Q: Which surface of dihydrofolate reductase from Sciscionella does this nanobody cover? Numbering simply runs along each chain shown.
Target: MTEIGLVAAVAENGVLGDRGGMPWKLPGDLARFKRFTLGHPIIMGRRTFESIGRPLPGRRNLVLSMGSGDPRVEWFSSLDQAVAAAGPGRAFVIGGATVYRAALPFADLVHLTRVHASPEGDTVWEPDLSAFTLAESTRYTEDEIPCTVELYRR
Starting nanobody: EVQLQASGGGFVQPGGSLRLSCAASGYIFGYRNMGWFRQAPGKEREFVSAITGFEGDVTYYADSVKGRFTISRDNSKNTVYLQMNSLRAEDTATYYCAPPRYVNGEWIAENYKYWGQGTQVTVSS

Modelled complex:
Amino acid sequence: MTEIGLVAAVAENGVLGDRGGMPWKLPGDLARFKRFTLGHPIIMGRRTFESIGRPLPGRRNLVLSMGSGDPRVEWFSSLDQAVAAAGPGRAFVIGGATVYRAALPFADLVHLTRVHASPEGDTVWEPDLSAFTLAESTRYTEDEIPCTVELYRR
Amino acid sequence: EVQLQASGGGFVQPGGSLRLSCAASGYIFGYRNMGWFRQAPGKEREFVSAITGFEGDVTYYADSVKGRFTISRDNSKNTVYLQMNSLRAEDTATYYCAPPRYVNGEWIAENYKYWGQGTQVTVSS
Repeated sequence: MTEIGLVAAVAENGVLGDRGGMPWKLPGDLARFKRFTLGHPIIMGRRTFESIGRPLPGRRNLVLSMGSGDPRVEWFSSLDQAVAAAGPGRAFVIGGATVYRAALPFADLVHLTRVHASPEGDTVWEPDLSAFTLAESTRYTEDEIPCTVELYRR
Repeated sequence: EVQLQASGGGFVQPGGSLRLSCAASGYIFGYRNMGWFRQAPGKEREFVSAITGFEGDVTYYADSVKGRFTISRDNSKNTVYLQMNSLRAEDTATYYCAPPRYVNGEWIAENYKYWGQGTQVTVSS
């Protein structure tokens, strides 16, 4: 059975961070993202992969697209196929908005960084976390913009 | 408004060196990939070099410039650089900076709206 976790960052106005184009600089959050996901399969949309521009090391990179592409990563036409390929253990959905929305109904945990700013952005996501319990909440002030990392579990 | 301003071009003899820079305003490089592209008269714009931003700086080069050009970035200044050594006549072009995407084995900047005027590099005796 695959445990599915989402890892996302959202601003106070709902603007969703994009791995390749975030409207903020949060080096501490990037380090936490790496630590949290390292050693686990990561699932992402094609546009997110194209924006990152390379496979992220130390993790199986599972990319959702109707077609295949870069032979350095694994390609799947649906979230269900990617989850099945991830196998037993924990896998993380890392973006973008379409994949987060598709995965949320059957996610087991959500690692959510609340960015305490209201930048302009193209994509807004306000996840419905009513089915989850907030297990941990930690405020960080180490970066230029303060943030709060929340861990939600079912 | 996003503005990408390339500078540092000039006239140089074959074998010479130039350092280009590209500064952004209203645009945070942060985790974004950045790249250099060039266009010679009568030719299509072509990829020169790219540098990633997410989880580290990985560099990529077109075969024609590999070993001679070095891309780098300074995120504190929202600036990307291209050190061009051992310049050749075929490097003559207008050089542009843009955030690329990696699509089907190629670095592209299709549909980028904010191309500046670029900076001219002319290699001639």

A: It covers a patch made from the loop R19-L26, the helix that follows (P27 to K34), a second helix ending at S51 and I52, and the loop from G53 to R59. Every structure and every binding outcome discussed here is computed, not measured in a laboratory. In the starting model, the binder's CDR2 does much of the work: F54 fills a mostly greasy pocket of the target's L30, F33, I52 and L56, beside R19, while E55 forms a salt bridge with the target's R59. CDR1 lies along the G21-L26 loop, and CDR3 reaches E50 and G53.

Q: The first round combines three mutations: F54->Y and G56->F in CDR2, and R101->N in CDR3. What happens?

A: Together they are predicted to weaken binding greatly, so the start remains the incumbent. The model no longer places the binder confidently, leaving no new contacts to read. Before, R101 paired with the target's E50, and G56 only grazed R54. Neutral asparagine cannot keep that charge pairing, which may contribute, but the three are not separated.

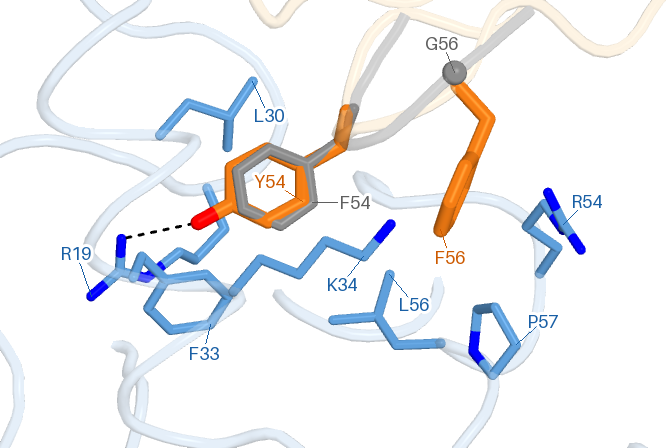
F54->Y and G56->F beside the target's L30, F33, R54 and L56, with the old side chain gray, the new one orange and the target blue. The close-ups each come from a single predicted structure, whose polar contacts are dashed; a bond that most other predictions lack is treated as absent in the text.

Q: Next, T52->E and F54->V, both in CDR2?

A: This pair is computed to be strongly unfavorable, and the incumbent stays. Again no reliable placement emerges. T52 sat lightly near the target's I52 and R54, whereas F54 was deep among apolar side chains. Valine is smaller and not aromatic, so it probably fills that pocket less well; the share owed to T52->E is unknown.

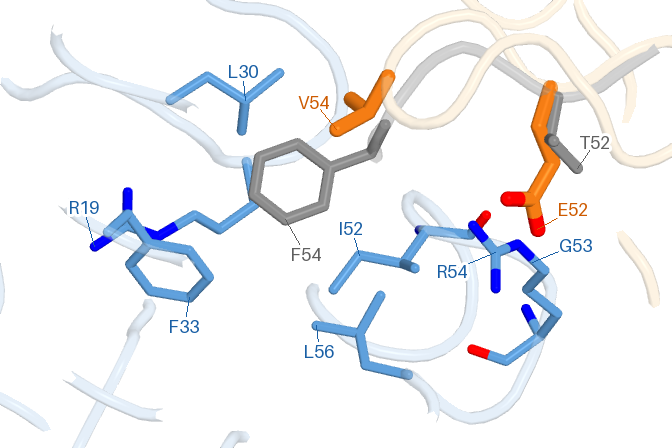
T52->E and F54->V, laid onto the earlier design's pose, near the target's L30, F33, I52 and R54.

Q: What about R32->L in CDR1, E55->W in CDR2 and V103->I in CDR3?

A: The trio is predicted to bind far more weakly, and it is dropped. The modelled complex is not trustworthy enough to show new contacts. E55 had bridged to the target's R59, R32 had hydrogen-bonded to the backbone of G21, and V103 had packed against E50. Tryptophan carries no negative charge to offer R59, a likely but unproven part of the loss.

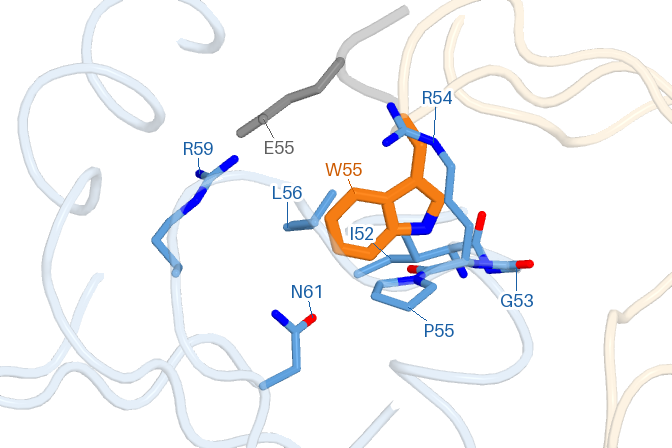
E55->W, laid onto the earlier design's pose, near the target's R54, L56 and R59.

Q: And F54->V with N104->T, a CDR3 residue that only skirts the target's R46, S68 and G69?

A: It is predicted to diminish binding, though this time the pose is readable. The incumbent holds. V54 keeps its backbone hydrogen bond to the target's R54 but loses all the side-chain packing F54 had. Neighboring E55 also loses its contacts with L30 and F33, and T104 touches nothing steadily. The smaller side chain probably leaves the pocket underfilled.

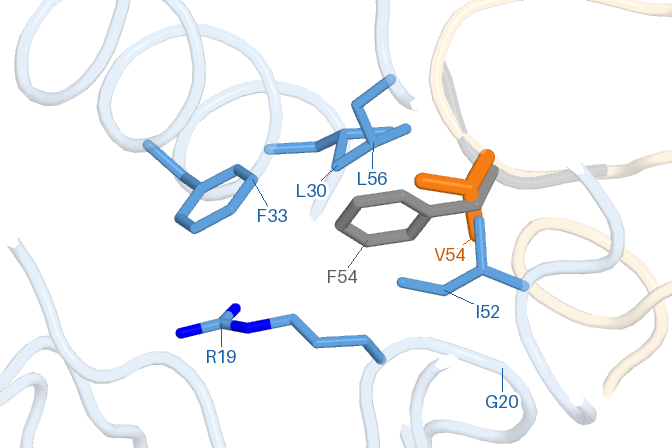
F54->V near the target's R19, L30, F33, I52 and L56.

Q: Now F54->S and V58->L in CDR2, plus R101->N in CDR3?

A: Binding is predicted to weaken severely, so none of the three is kept. No dependable interface is modelled. V58 had rested on the target's R54, and R101 had paired with E50. Serine is small and polar, a poor match for the apolar pocket F54 occupied, although the result belongs to all three mutations.

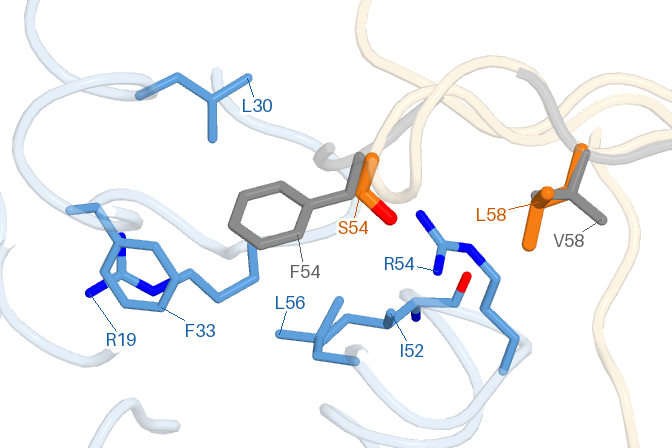
F54->S and V58->L, laid onto the earlier design's pose, near the target's L30, F33, R54 and L56.

Q: Consider I28->T in CDR1 with T52->V in CDR2.

A: The pair is computed to be highly unfavorable, and the incumbent is unchanged. T28 gives up I28's packing on the target's K25 and only skims P23, while V52 gains packing on R54. Elsewhere, Y102 loses its backbone pairing with E50, and E55 loses L56. These mixed shifts do not explain so large a drop, nor show which mutation causes it.

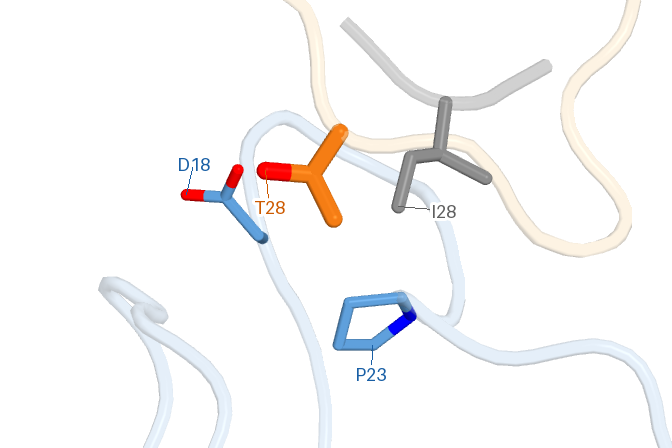
I28->T near the target's D18 and P23, with the old binder laid onto the new pose.

Q: Then T52->R and E55->D, again in CDR2?

A: These are predicted to bind much more weakly and are discarded. The binder has no confident position in the model. An arginine at 52 would sit near the target's R54, so like charges may repel. Aspartate keeps E55's negative charge but is shorter; whether that matters cannot be told from this pair.

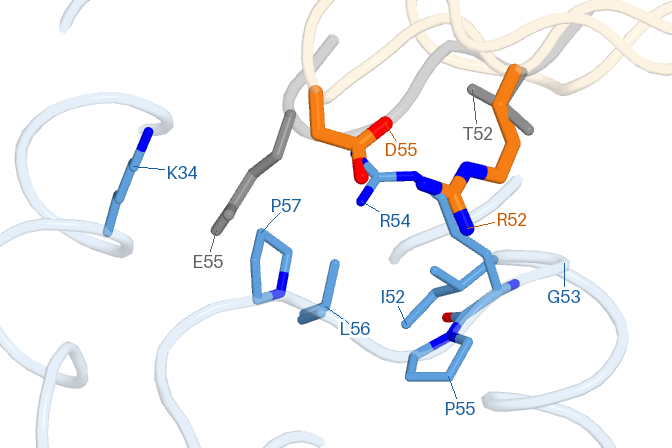
T52->R and E55->D, laid onto the earlier design's pose, near the target's K34, I52, R54 and L56.

Q: I28->T returns, now with N33->L, also in CDR1?

A: This pair is predicted to strengthen binding, and both mutations carry forward in a new incumbent. N33's side chain had hydrogen-bonded to the backbone of the target's S51 and I52. L33 instead packs on G53, with a backbone-to-backbone bond to S51. Y31 and R32 gain backbone bonds to G20, while N78 loses its bond to K25. Leucine's apolar side chain may suit this spot better, but T28 changed too.

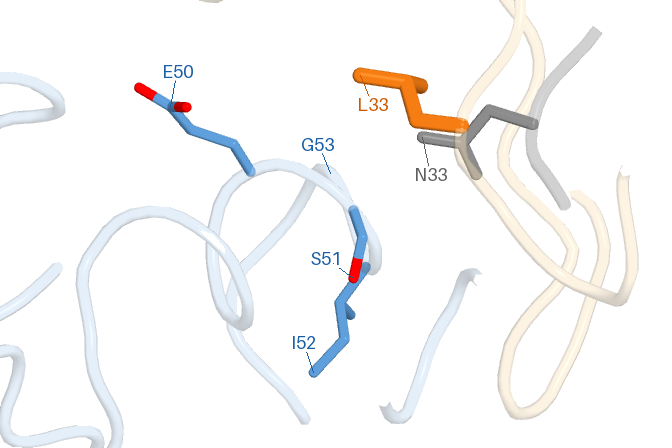
N33->L near the target's E50, S51, I52 and G53.

Q: On that incumbent, what do Y27->N and F29->L in CDR1 and E110->A in CDR3 do?

A: They are predicted to boost binding, so all three join the incumbent. The contacts hardly say why. N27 lightly approaches the target's P23 and E120, L29 stays as marginal to G20 and G21 as F29 was, and position 110 has no steady contact either way. T28 now packs on P23, but Y31 gives up M22.

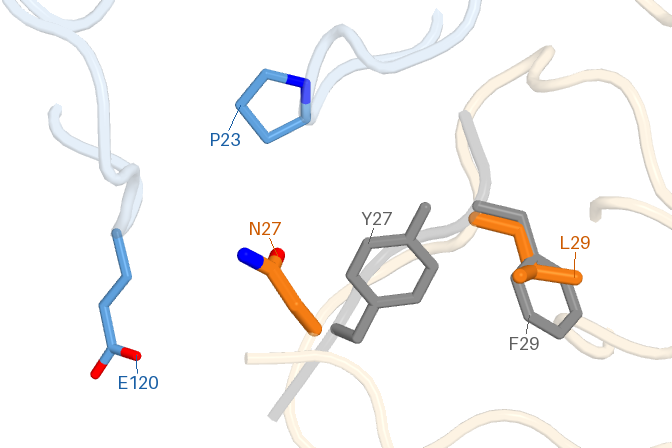
Y27->N and F29->L near the target's P23 and E120.

Q: Staying in CDR1, how about L29->V, Y31->W and L33->D?

A: The set is predicted to weaken binding by a wide margin, and the incumbent stands. Its pose cannot be relied on. Y31 had packed on the target's K25 and L30, and L33 on G53. An aspartate at 33 would bring negative charge near the target's E50, a plausible source of repulsion, but the mutations were made together.

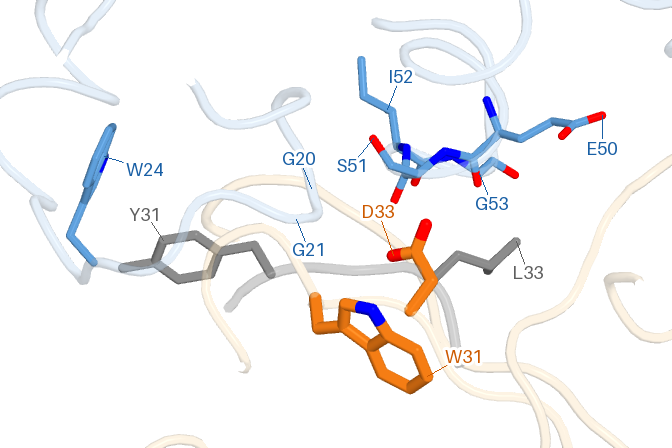
Y31->W and L33->D, laid onto the earlier design's pose, near the target's W24, E50, S51 and G53.

Q: What of T28->R in CDR1 with E55->Y and G56->T in CDR2?

A: That combination is computed to be very unfavorable; nothing carries forward. The interface is not confidently modelled. T28 had packed on the target's P23, and E55 had held its salt bridge with R59. Tyrosine cannot supply that negative charge, which may be costly, though no single mutation can be blamed.

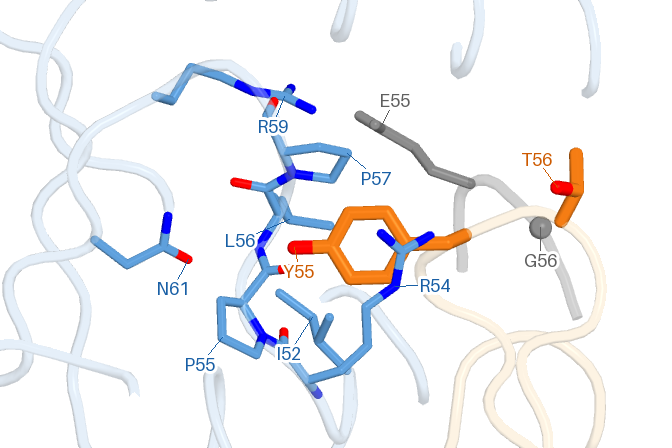
E55->Y and G56->T, laid onto the earlier design's pose, near the target's R54, L56 and R59.

Q: L29->D in CDR1, E55->V in CDR2 and G105->S in CDR3?

A: Together they are predicted to diminish binding heavily, leaving the incumbent in place. Again the pose is unreliable. L29 and G105 had only light contact, near the target's G20 and G21 and near P71. E55 had the larger role, and uncharged valine cannot pair with R59, so its loss is a reasonable suspect, not an isolated cause.

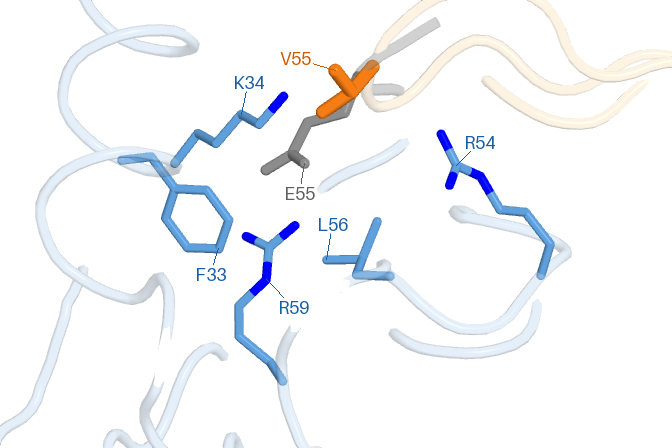
E55->V, laid onto the earlier design's pose, near the target's F33, K34, L56 and R59.

Q: Next come G56->D in CDR2 and two CDR3 mutations, P100->L and A109->P.

A: The trio is predicted to bind more tightly, and all three enter the incumbent. D56 forms a salt bridge with the target's R54, which G56 only brushed; the opposite charges may well help. Positions 100 and 109 make no steady contact before or after. T28 also gains W24 and K25, while L33 loses its packing on G53 and its bond to S51.

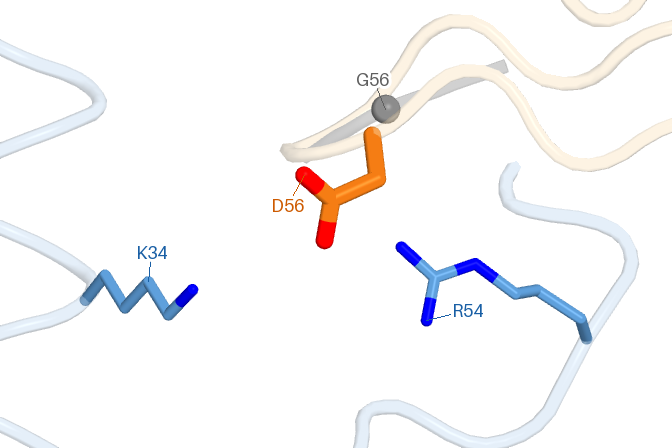
G56->D near the target's K34 and R54.

Q: Now T52->Q and D56->E in CDR2, with Y102->T in CDR3?

A: Binding is predicted to fall sharply, so the incumbent keeps T52, D56 and Y102. Q52 gains packing on the target's I52 and a hydrogen bond to its backbone, but E56 loses the salt bridge with R54. T102 keeps the backbone pairing with E50 and the contact with G53, yet loses D70. The missing salt bridge may matter, though the effects are entangled.

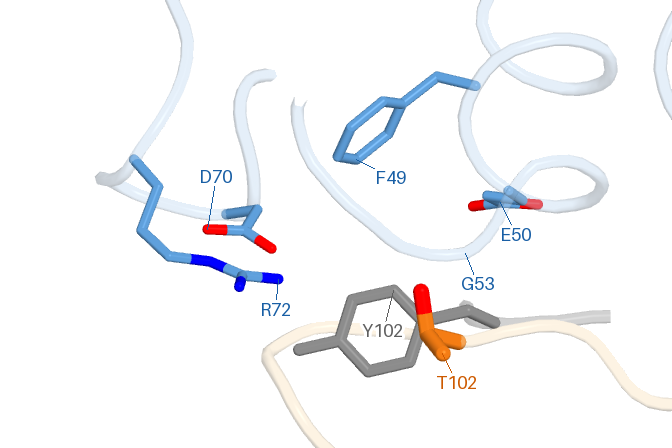
Y102->T near the target's F49, E50, G53 and D70.

Q: And L33->N, restoring the starting residue, with T52->N?

A: This is computed to be markedly unfavorable, and it is rejected. On paper, the contacts look richer: N33 hydrogen-bonds to the backbone of the target's S51 and I52, and N52 bonds to R54 and the backbone of I52. D56 swaps its salt bridge from R54 to K34, and Y102 loses D70. The contacts do not account for the size of the drop.

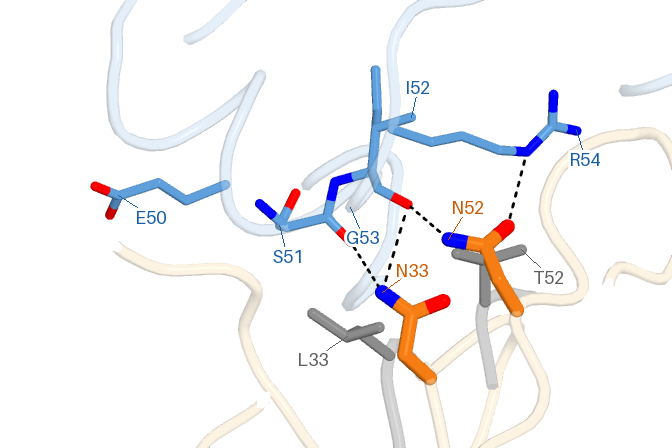
L33->N and T52->N near the target's S51, I52, G53 and R54.

Q: F54->Y comes back, this time with V103->Y in CDR3?

A: The pair is predicted to weaken binding, and the incumbent remains. Y54 stays in the pocket and even gains a hydrogen bond to the target's R19, but loses M22. Y103 only grazes E50, where V103 had packed. Tyrosine's added polarity may sit less comfortably among apolar neighbors, though V103->Y could equally be responsible.

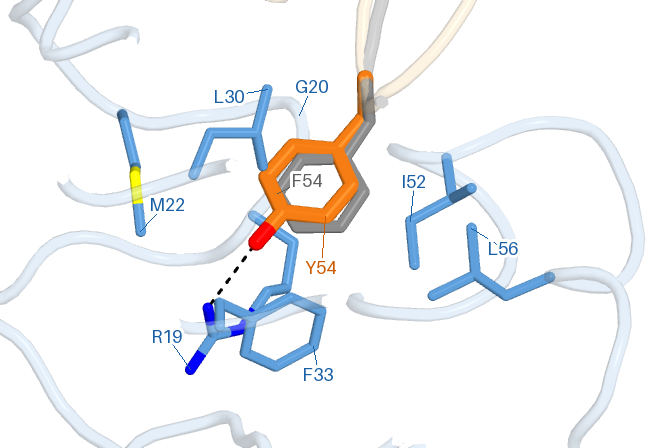
F54->Y near the target's R19, M22, L30, F33 and L56.

Q: What if T28->I is paired with V103->I?

A: It is predicted to bind more weakly, so neither mutation is adopted. I28 loses T28's packing on the target's P23, W24 and K25, whereas I103 still packs on E50. Y31 gains L26 and R32 gains G21. The lost CDR1 contacts are a possible reason, but the two mutations are not tested apart.

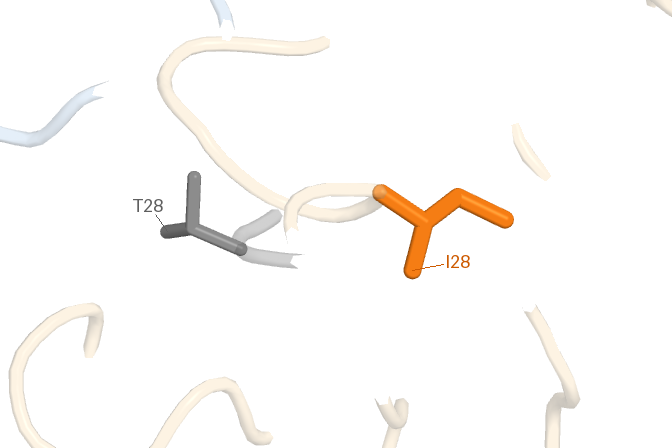
T28->I with the old binder laid onto the new pose, where no target residue is close enough to be drawn.

Q: Which design stands as the best overall?

A: It is the incumbent formed when G56->D, P100->L and A109->P joined Y27->N, I28->T, F29->L, N33->L and E110->A. It is predicted to bind far more tightly than the start, with a confidently modelled interface.
Best design: EVQLQASGGGFVQPGGSLRLSCAASGNTLGYRLMGWFRQAPGKEREFVSAITGFEDDVTYYADSVKGRFTISRDNSKNTVYLQMNSLRAEDTATYYCAPLRYVNGEWIPANYKYWGQGTQVTVSS

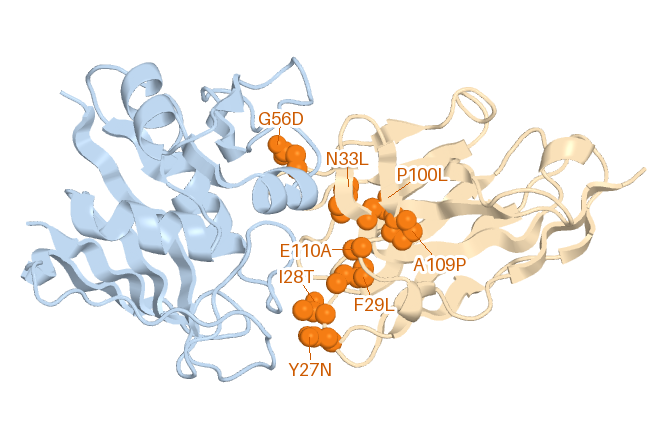
The whole final complex, with the target pale blue, the binder pale orange and the side chains that differ from the start as orange spheres.

Q: So what does this target want from a binder?

A: The predictions favor a large, apolar aromatic at 54, filling the pocket of the target's L30, F33, I52 and L56: valine, serine and tyrosine all appear in weaker combinations. At 55 they favor glutamate, facing R59; tryptophan, tyrosine, valine and even aspartate fare badly, always in company. Aspartate at 56 pairs with R54, and the longer glutamate loses that bridge.

At 52, small threonine is best left alone, since charged, amide and valine replacements all sit in much weaker designs. At 33, leucine is favored over asparagine or aspartate, and at 28, threonine looks better than isoleucine in the final setting. In CDR3, R101 pairs with E50, Y102 reaches G53 and D70, and V103 packs on E50; no change tried at these three is retained. What to avoid, then, is underfilling the pocket at 54, removing the negative charge at 55, or placing positive charge beside R54. Most mutations were tested in groups, so these are leanings, not proven rules.